Biochemist: How does an antibody grip a surface where charged helical side chains sit beside loop prolines and exposed backbone? That is the problem at this site on a DUF3253 domain-containing protein from Acidobacteriaceae.

The target is: MKREESTIRATILHLLKQRGEGKTICPSEVARAIAGDTRSDWEPWMEPIRNVAAGMADEGRLQITQRGHPVNAATAKGPIRLRLP

The starting antibody Fv is: VH: EVQLQESGPSLVKPSQTLSLTCSVTGDSVSEFLFSWIRKFPGNKLEYMGYILELGITKYHPSLKSRISITRDTSKNQYYLQLNSVTTEDTATYYCARGNPEYWGQGTSVTVSS VL: DIVLTQSPATLSVTPGDSVSLSCRASQSINDLLHWYQQKSHESPRLLIKYASTRMSGIPSRFSGSGSGTDFTLSINSVETEDFGMYFCQQNRQRPLTFGGGTKLEIK

A model of the two together, with the target as the first chain:
């Protein structure tokens, strides 16, 4: 759990740095970066990634967005994107 | 538990640069979002800007020509520089982390001749 | 900029009273609204995040509600340690902004 969370946080920040300031990534990009491109390997990572991202947003380290706007991950419905604050 | 402490001058003359330090204990200055917030006389709060884990800074638009937020990870400190101050910059200055959830005690700065 | 308007500016109450503090946003901020308490000679303390989520260690007499533009902080049965300033803050859009505050004071 702690090792998974640390891996997820590091991967999120790494991808956002590569993508550039003001750009977004989706949770499935994070999952693929961790587990590779095979769906059965990366798909189980989706819920842990959303949970870690929500925690990072609670700490002000990340924004969860929909349609270019920050949202509350706990109440948001539908696809989300991740962005630096 | 994380703790933040501001330090710096309590009196600055107009046109000078205000320089403040936030000393952070309990967590790394490089692993979270750290901000500066000030409270003017009359209880108005202004979110001045922040520095992210990756070192990227964002500033309030009204301040961006005069403000700089930097950090020193070896000292676990981050800094505010505010250039060309006027009496309107008189305020209590807080360093803070997160939403912010954690606040320093605040330091009172008067800008006066 | 998103303007947050808090009302009333001052609430004078007796311990044991229940009160509601209002924060209105100039445009929708969904639920990205936080409430802070600041007592005299202290730094602000985060009470409620995301309009309604109470922070750990905050007494259950504090609750928040609202979404969009209208938000309420409620205190059931005010205690003597509750007197001080209350601020709302939005995290929807830069620049991040605070309301002007409500002073809760003893009658």
């Amino acid at each position: 759990m702690k090792r998974e969370e640390s891996t997820i946080r590091a991967t999120i920040l790494h991808l956002l740095k590569q993508r550039g300031e003001g750009k977004t990534i989706c949770p499935s990009e994070v999952a693929r970066a961790i587990a590779g491109d095979t769906r059965s390997d990366w798909e189980p990572w989706m819920e842990p990634i959303r949970n870690v991202a929500a925690g990072m947003a609670d700490e002000g380290r990340l924004q969860i967005t929909q349609r270019g706007h920050p949202v509350n991950a706990a109440t948001a419905k539908g696809p989300i994107r991740l962005r630096l604050p | 538990e994380v703790q933040l402490q501001e330090s710096g001058p309590s009196l600055v003359k107009p046109s000078q640069t205000l320089s403040l330090t936030c000393s952070v204990t309990g967590d790394s200055v490089s692993e979270f979002l750290f901000s500066w917030i000030r409270k003017f006389p009359g209880n108005k709060l202004e979110y001045m800007g922040y520095i992210l884990e990756l070192g990227i800074t964002k500033y309030h638009p009204s301040l961006k020509s005069r403000i700089s937020i930097t950090r020193d990870t070896s000292k676990n400190q981050y800094y505010l520089q505010l250039n060309s101050v006027t009496t309107e910059d008189t305020a209590t200055y807080y360093c803070a982390r997160g939403n912010p959830e954690y606040w320093g005690q605040g330091t009172s700065v008067t800008v006066s001749s | 900029d998103i303007v947050l308007t808090q009302s009333p500016a001052t609430l004078s109450v007796t311990p044991g009273d229940s009160v509601s503090l209002s924060c209105r946003a100039s445009q929708s901020i969904n639920d990205l609204l936080h409430w802070y308490q600041q007592k005299s000679h202290e730094s602000p303390r985060l009470l409620i995040k995301y309009a309604s989520t109470r922070m750990s260690g905050i007494p259950s007499r504090f609750s928040g509600s609202g979404s969009g533009t209208d938000f309420t902080l409620s205190i059931n049965s005010v205690e003597t340690e509750d007197f001080g300033m209350y601020f709302c803050q939005q995290n929807r859009q830069r620049p991040l902004t605070f309301g002007g505050g409500t002073k809760l004071e003893i009658k």

Structural biologist: Every structure and binding outcome discussed here is a computational prediction, with nothing measured. Numbering is sequential along each chain; HC and LC mark the antibody's heavy and light chains. Initially, HC meets target R61 and P85, while LC lies along target H69 to N72.

Biochemist: The first candidate combines HC G98L, LC D31Q and LC R92L. HC G98 grazes target E59 and G60, LC D31 hydrogen-bonds to target N72, and LC R92 touches target H69 and the P70 backbone. What happens?

Structural biologist: Predicted binding is about the same, so the start remains the parent sequence. LC Q31 loses the hydrogen bond, LC L92 rests on target P70, and HC L98 only brushes target E59. New packing elsewhere, including HC L54 against target H14, may offset the losses.

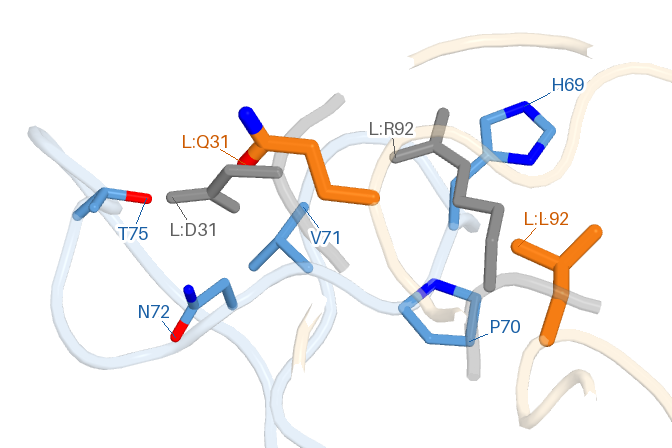
LC R92L and D31Q near target H69, P70, V71, N72 and T75, with old side chains gray, new ones orange and target residues blue. Dashes in these pictures mark polar contacts in a single prediction; the description keeps to bonds found in a majority of the models.

Biochemist: What about HC E31S, HC E53P and LC R92Y? HC E31 makes a backbone hydrogen bond with target R61, HC E53 forms a salt bridge with it, and LC R92 lies against target H69.

Structural biologist: Predicted binding is much weaker, with no reliable placement of the antibody. Proline removes the bridging charge and may distort CDR-H2, but the effects of these mutations cannot be separated here.

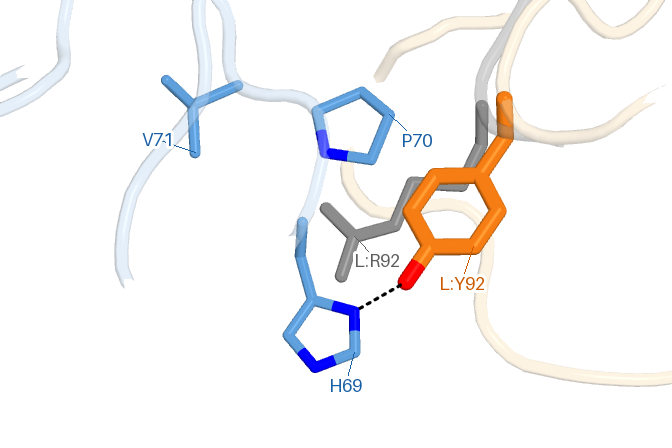
LC R92Y with target H69, P70 and V71.

Biochemist: And HC F32Y, L33Q and K58E? In that order, the old residues contact target R61, target G60 and P85, and target E21.

Structural biologist: Together they are expected to reduce affinity sharply, and no convincing pose emerges. Replacing the salt bridge to target E21 with two facing acids is a plausible cause, though either CDR-H1 mutation could contribute.

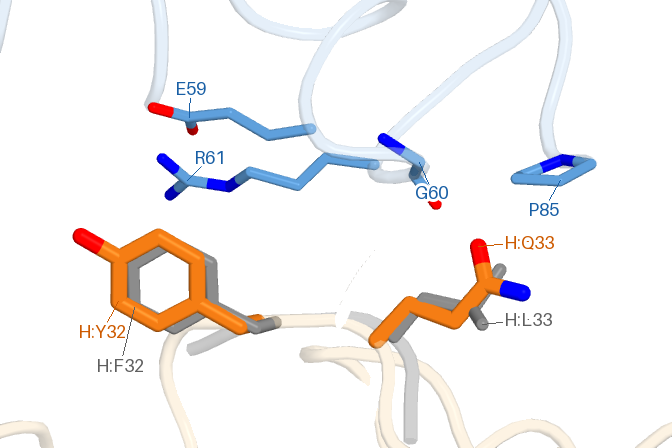
HC L33Q and F32Y with target E59, G60, R61 and P85.

Biochemist: Take HC K58R with LC D31N. The lysine pairs with target E21, and the aspartate hydrogen-bonds to target N72.

Structural biologist: This pair is expected to hurt. HC R58 keeps the salt bridge and also reaches target P85, but LC N31 hardly meets target N72. That lost hydrogen bond may matter, although the first candidate tolerates its loss, so the cause is uncertain.

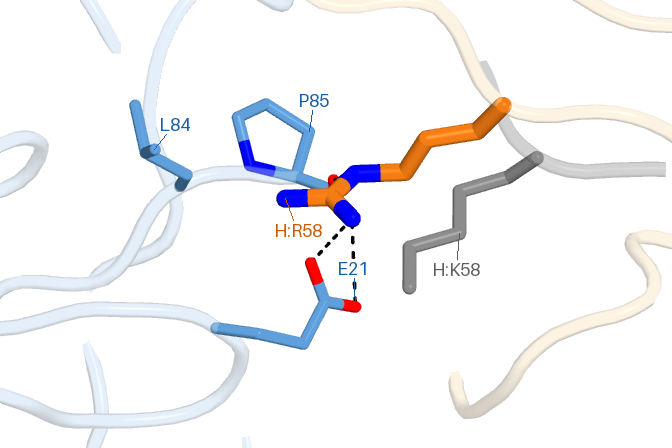
HC K58R with target E21, L84 and P85.

Biochemist: How about HC F32Y with HC Y50A? The phenylalanine leans on target R61, while the tyrosine covers target P85 and hydrogen-bonds to its backbone.

Structural biologist: They are predicted to destabilize the complex severely, leaving its arrangement uncertain. Alanine probably strips away support for target P85, but HC F32Y may share the blame.

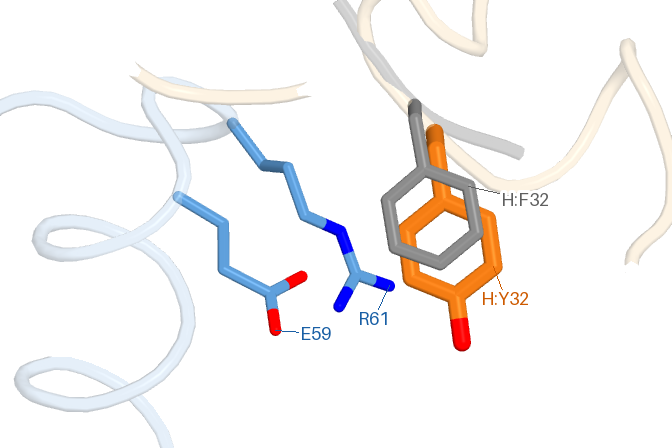
HC F32Y with target E59 and R61.

Biochemist: What does HC L52M do alone? This CDR-H2 leucine sits against target P85.

Structural biologist: It is expected to enhance affinity, and it joins the parent sequence. Methionine keeps target P85 and also reaches target L13 and R61, although HC L33 loses touch with target G60. The longer, flexible side chain seems to fill the space between these residues better.

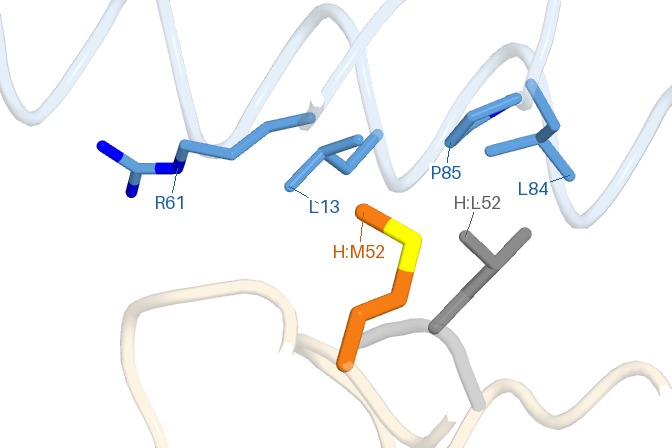
HC L52M with target L13, R61, L84 and P85.

Biochemist: Next is LC Y50Q, in CDR-L2, where the ring lies against target N72.

Structural biologist: Predicted binding is far weaker. Glutamine still touches target N72 and even adds a hydrogen bond, so the local contacts don't explain this. The broad ring may help position the antibody, since HC M52 also loses contact with target P85.

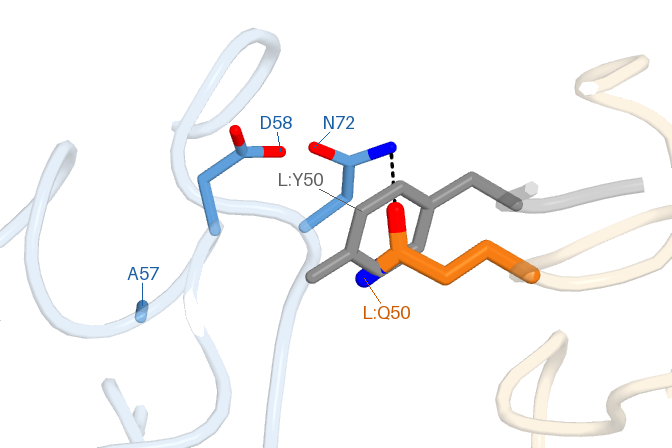
LC Y50Q with target A57, D58 and N72.

Biochemist: Consider HC Y50D, HC E53D and LC R94F. HC Y50 and LC R94 both touch target P85 and bond to its backbone; HC E53 meets target L13 and R61.

Structural biologist: The combination is expected to hurt badly, and the model settles on no dependable pose. An acid beside the proline ring, a shorter reach toward target R61 or the lost arginine could each be responsible.

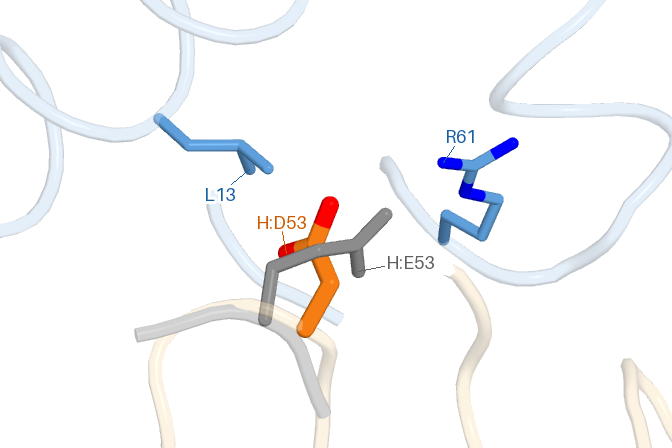
HC E53D overlaid on the parent sequence's pose, with target L13 and R61.

Biochemist: What of LC K49Y? That framework lysine forms a salt bridge with target D58.

Structural biologist: Expected affinity falls steeply. There is no trustworthy pose to inspect, but tyrosine cannot supply the positive charge, which suggests this ion pair is an anchor.

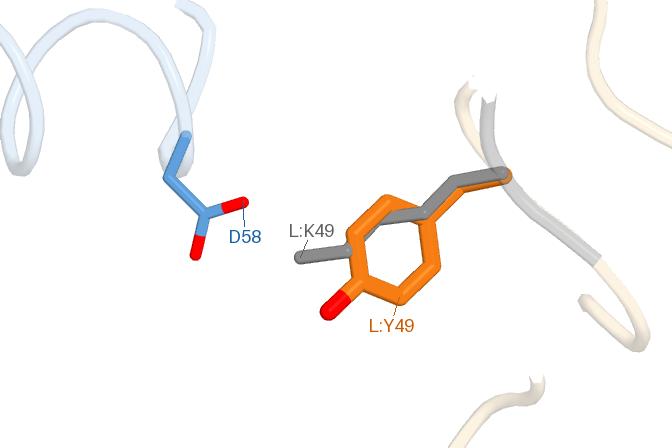
LC K49Y overlaid on the parent sequence's pose, with target D58.

Biochemist: Another candidate pairs HC L54G with LC R92P. The leucine contacts target L13, H14 and K17; the arginine contacts target H69 and P70.

Structural biologist: Predicted binding is essentially unchanged, and neither mutation is kept. HC G54 retains a backbone hydrogen bond with target K17. LC P92 rests on target P70 and gains a backbone hydrogen bond with target Q63, perhaps compensating for the lost leucine packing.

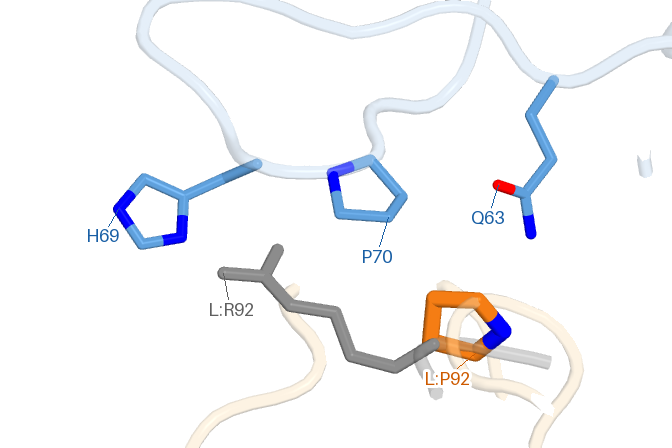
LC R92P with target Q63, H69 and P70.

Biochemist: And LC R92Y by itself, replacing that same CDR-L3 arginine beside target H69 and P70?

Structural biologist: Expected affinity holds level, so the parent sequence stays. Tyrosine hydrogen-bonds to target H69, lies on target P70 and makes the backbone bond with target Q63. These contacts may simply be worth about as much as the arginine's.

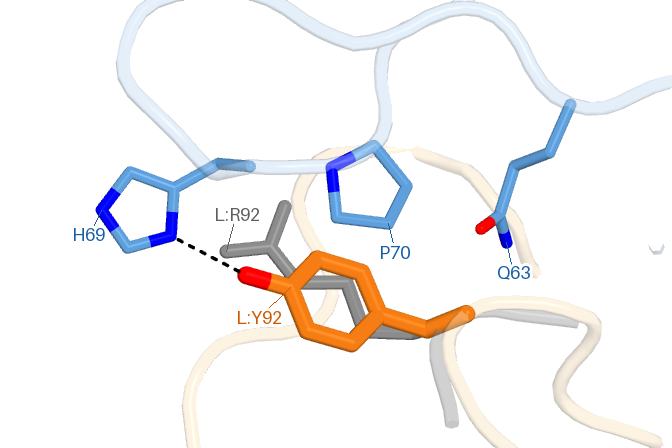
LC R92Y with target Q63, H69 and P70.

Biochemist: Suppose LC R92Y comes with LC P95I. The arginine again starts against target H69 and P70, while the proline has no lasting target contact.

Structural biologist: Predicted binding is stronger, and both mutations enter the parent sequence. LC Y92 makes the same contacts as before, LC R94 now touches target R83, and LC I95 has no steady partner on the target. Since the tyrosine alone is neutral, the isoleucine appears to make the difference, possibly by reshaping CDR-L3.

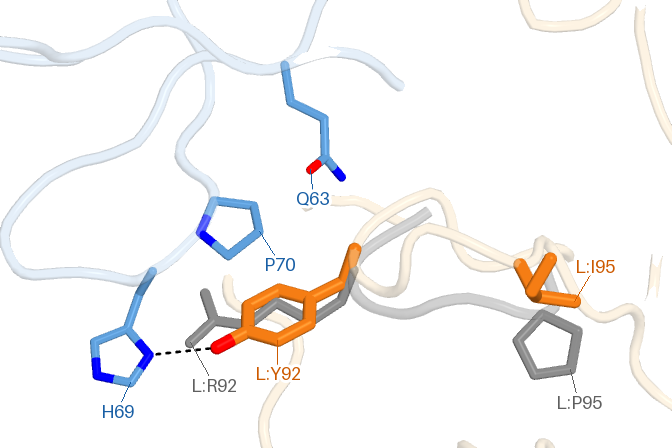
LC R92Y and P95I with target Q63, H69 and P70.

Biochemist: How do HC I56V, LC L32A and LC Y50G fare? The isoleucine touches target K17 and L84, the leucine target P70 through N72, and the tyrosine target N72.

Structural biologist: They are predicted to destabilize the complex greatly. HC V56 loses target L84, both shortened LC residues lose steady contact, and LC D31 lets go of target N72. Removing so much bulk probably leaves that target loop unsupported.

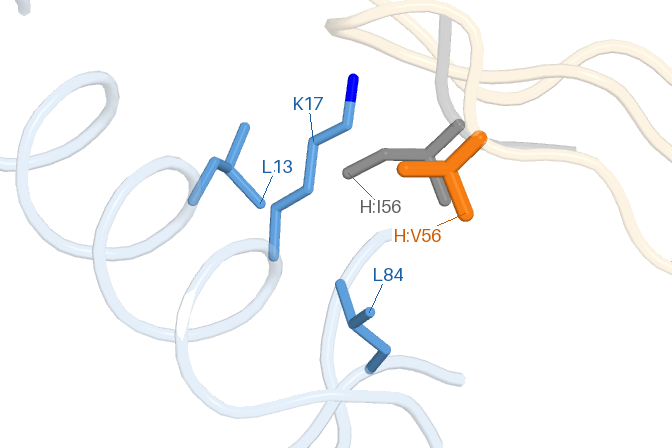
HC I56V with target L13, K17 and L84.

Biochemist: What about LC Y92E? The tyrosine currently engages target Q63, H69 and P70.

Structural biologist: That is expected to reduce affinity. Glutamate keeps the contacts with target Q63 and P70 but loses target H69, and LC R94 parts from target R83. Candidates with leucine or proline here manage without that histidine bond, so the negative charge may be the problem.

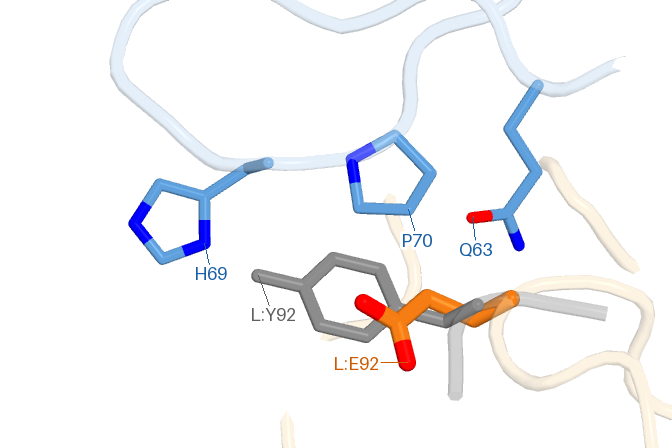
LC Y92E with target Q63, H69 and P70.

Biochemist: Now take HC E31D, Y50F and N99K. The glutamate has a backbone hydrogen bond with target R61, while the tyrosine and asparagine bond to the backbones of target P85 and D58, respectively.

Structural biologist: This set is expected to help, and all three are carried forward. HC K99 keeps its hydrogen bond and adds a salt bridge with target D58. HC F50 covers target P85 without the hydroxyl bond, and HC D31 has no persistent contact. The new ion pair is an appealing explanation, but it isn't isolated.

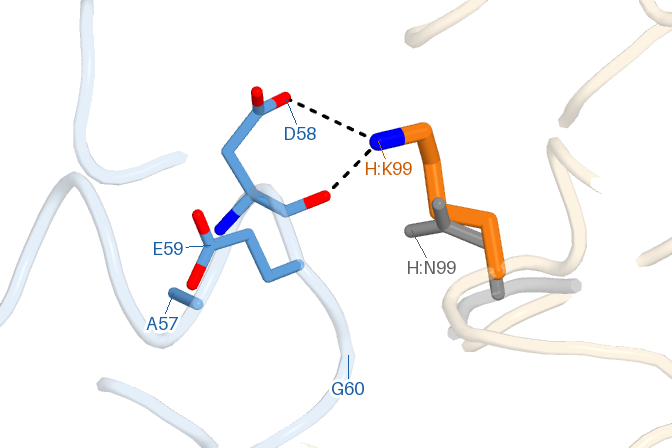
HC N99K with target A57, D58, E59 and G60.

Biochemist: What happens with HC M52T, where methionine rests against target R61 and P85?

Structural biologist: Predicted binding is much weaker. Threonine only skims target P85, HC L54 loses its backbone bond with target K17, and HC I56 leaves target K17 and L84. A short, branched side chain seems to unseat this part of CDR-H2.

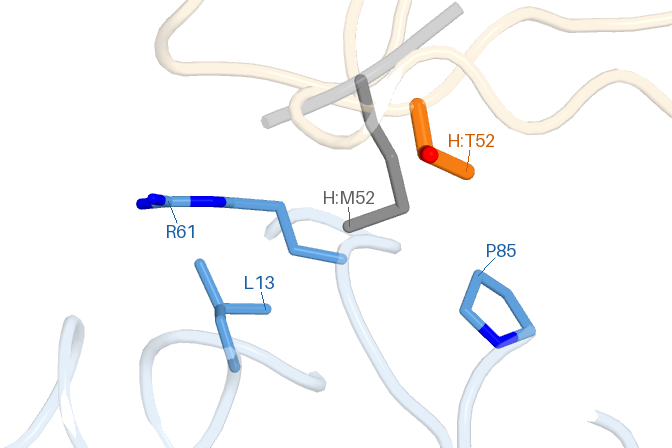
HC M52T with target L13, R61 and P85.

Biochemist: And HC M52T together with the reversions HC F50Y and K99N? The methionine touches target R61 and P85, the phenylalanine target P85, and the lysine target D58.

Structural biologist: This is expected to hurt severely too. HC Y50 regains its hydrogen bond, but HC N99 lacks the salt bridge, and the same CDR-H2 contacts disappear. Threonine is probably enough to explain the drop, given its effect alone.

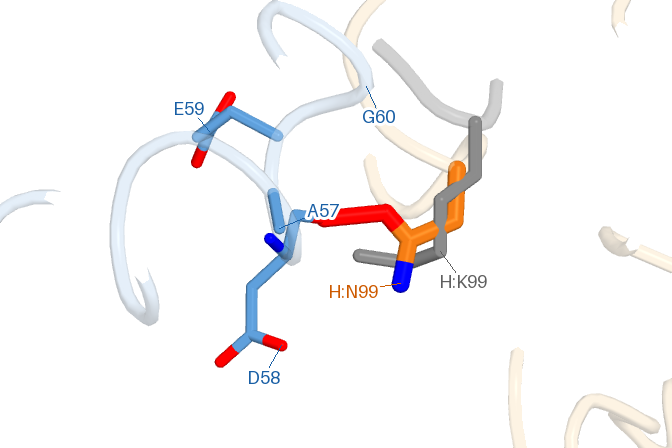
HC K99N with target A57, D58, E59 and G60.

Biochemist: Which design comes out best overall?

Structural biologist: The one carrying HC E31D, Y50F, L52M and N99K with LC R92Y and P95I. Its predicted binding is far stronger than the start's, and its interface is modelled with confidence.

Its sequence is: VH: EVQLQESGPSLVKPSQTLSLTCSVTGDSVSDFLFSWIRKFPGNKLEYMGFIMELGITKYHPSLKSRISITRDTSKNQYYLQLNSVTTEDTATYYCARGKPEYWGQGTSVTVSS VL: DIVLTQSPATLSVTPGDSVSLSCRASQSINDLLHWYQQKSHESPRLLIKYASTRMSGIPSRFSGSGSGTDFTLSINSVETEDFGMYFCQQNYQRILTFGGGTKLEIK

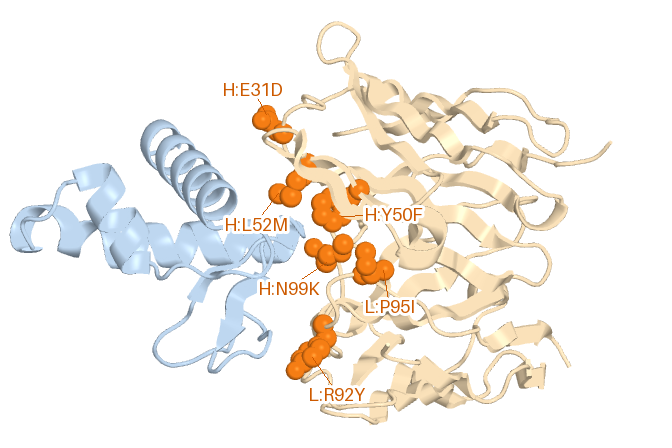
The whole final complex, with the target pale blue, the binder pale orange and side chains that differ from the start as orange spheres.

Biochemist: So what does this target want from a binder?

Structural biologist: The predictions favor complementary charges around well-filled packing surfaces. LC K49 and HC K99 pair with target D58, HC E53 with target R61, and HC K58 and LC R94 with target E21. Around target P85, they favor a long, flexible, nonpolar residue at HC 52 and an aromatic ring at HC 50, whose hydroxyl seems dispensable. Along target H69 to N72, they favor LC Y50, D31 and L32, although the evidence for the latter two comes from combined mutations. LC 92 is more permissive, with tyrosine doing best alongside LC I95.

The clearest things to avoid are threonine at HC 52, glutamate at LC 92, and giving up the charge at LC 49 or the ring at LC 50. An extra hydrogen bond alone is no assurance of stronger predicted binding.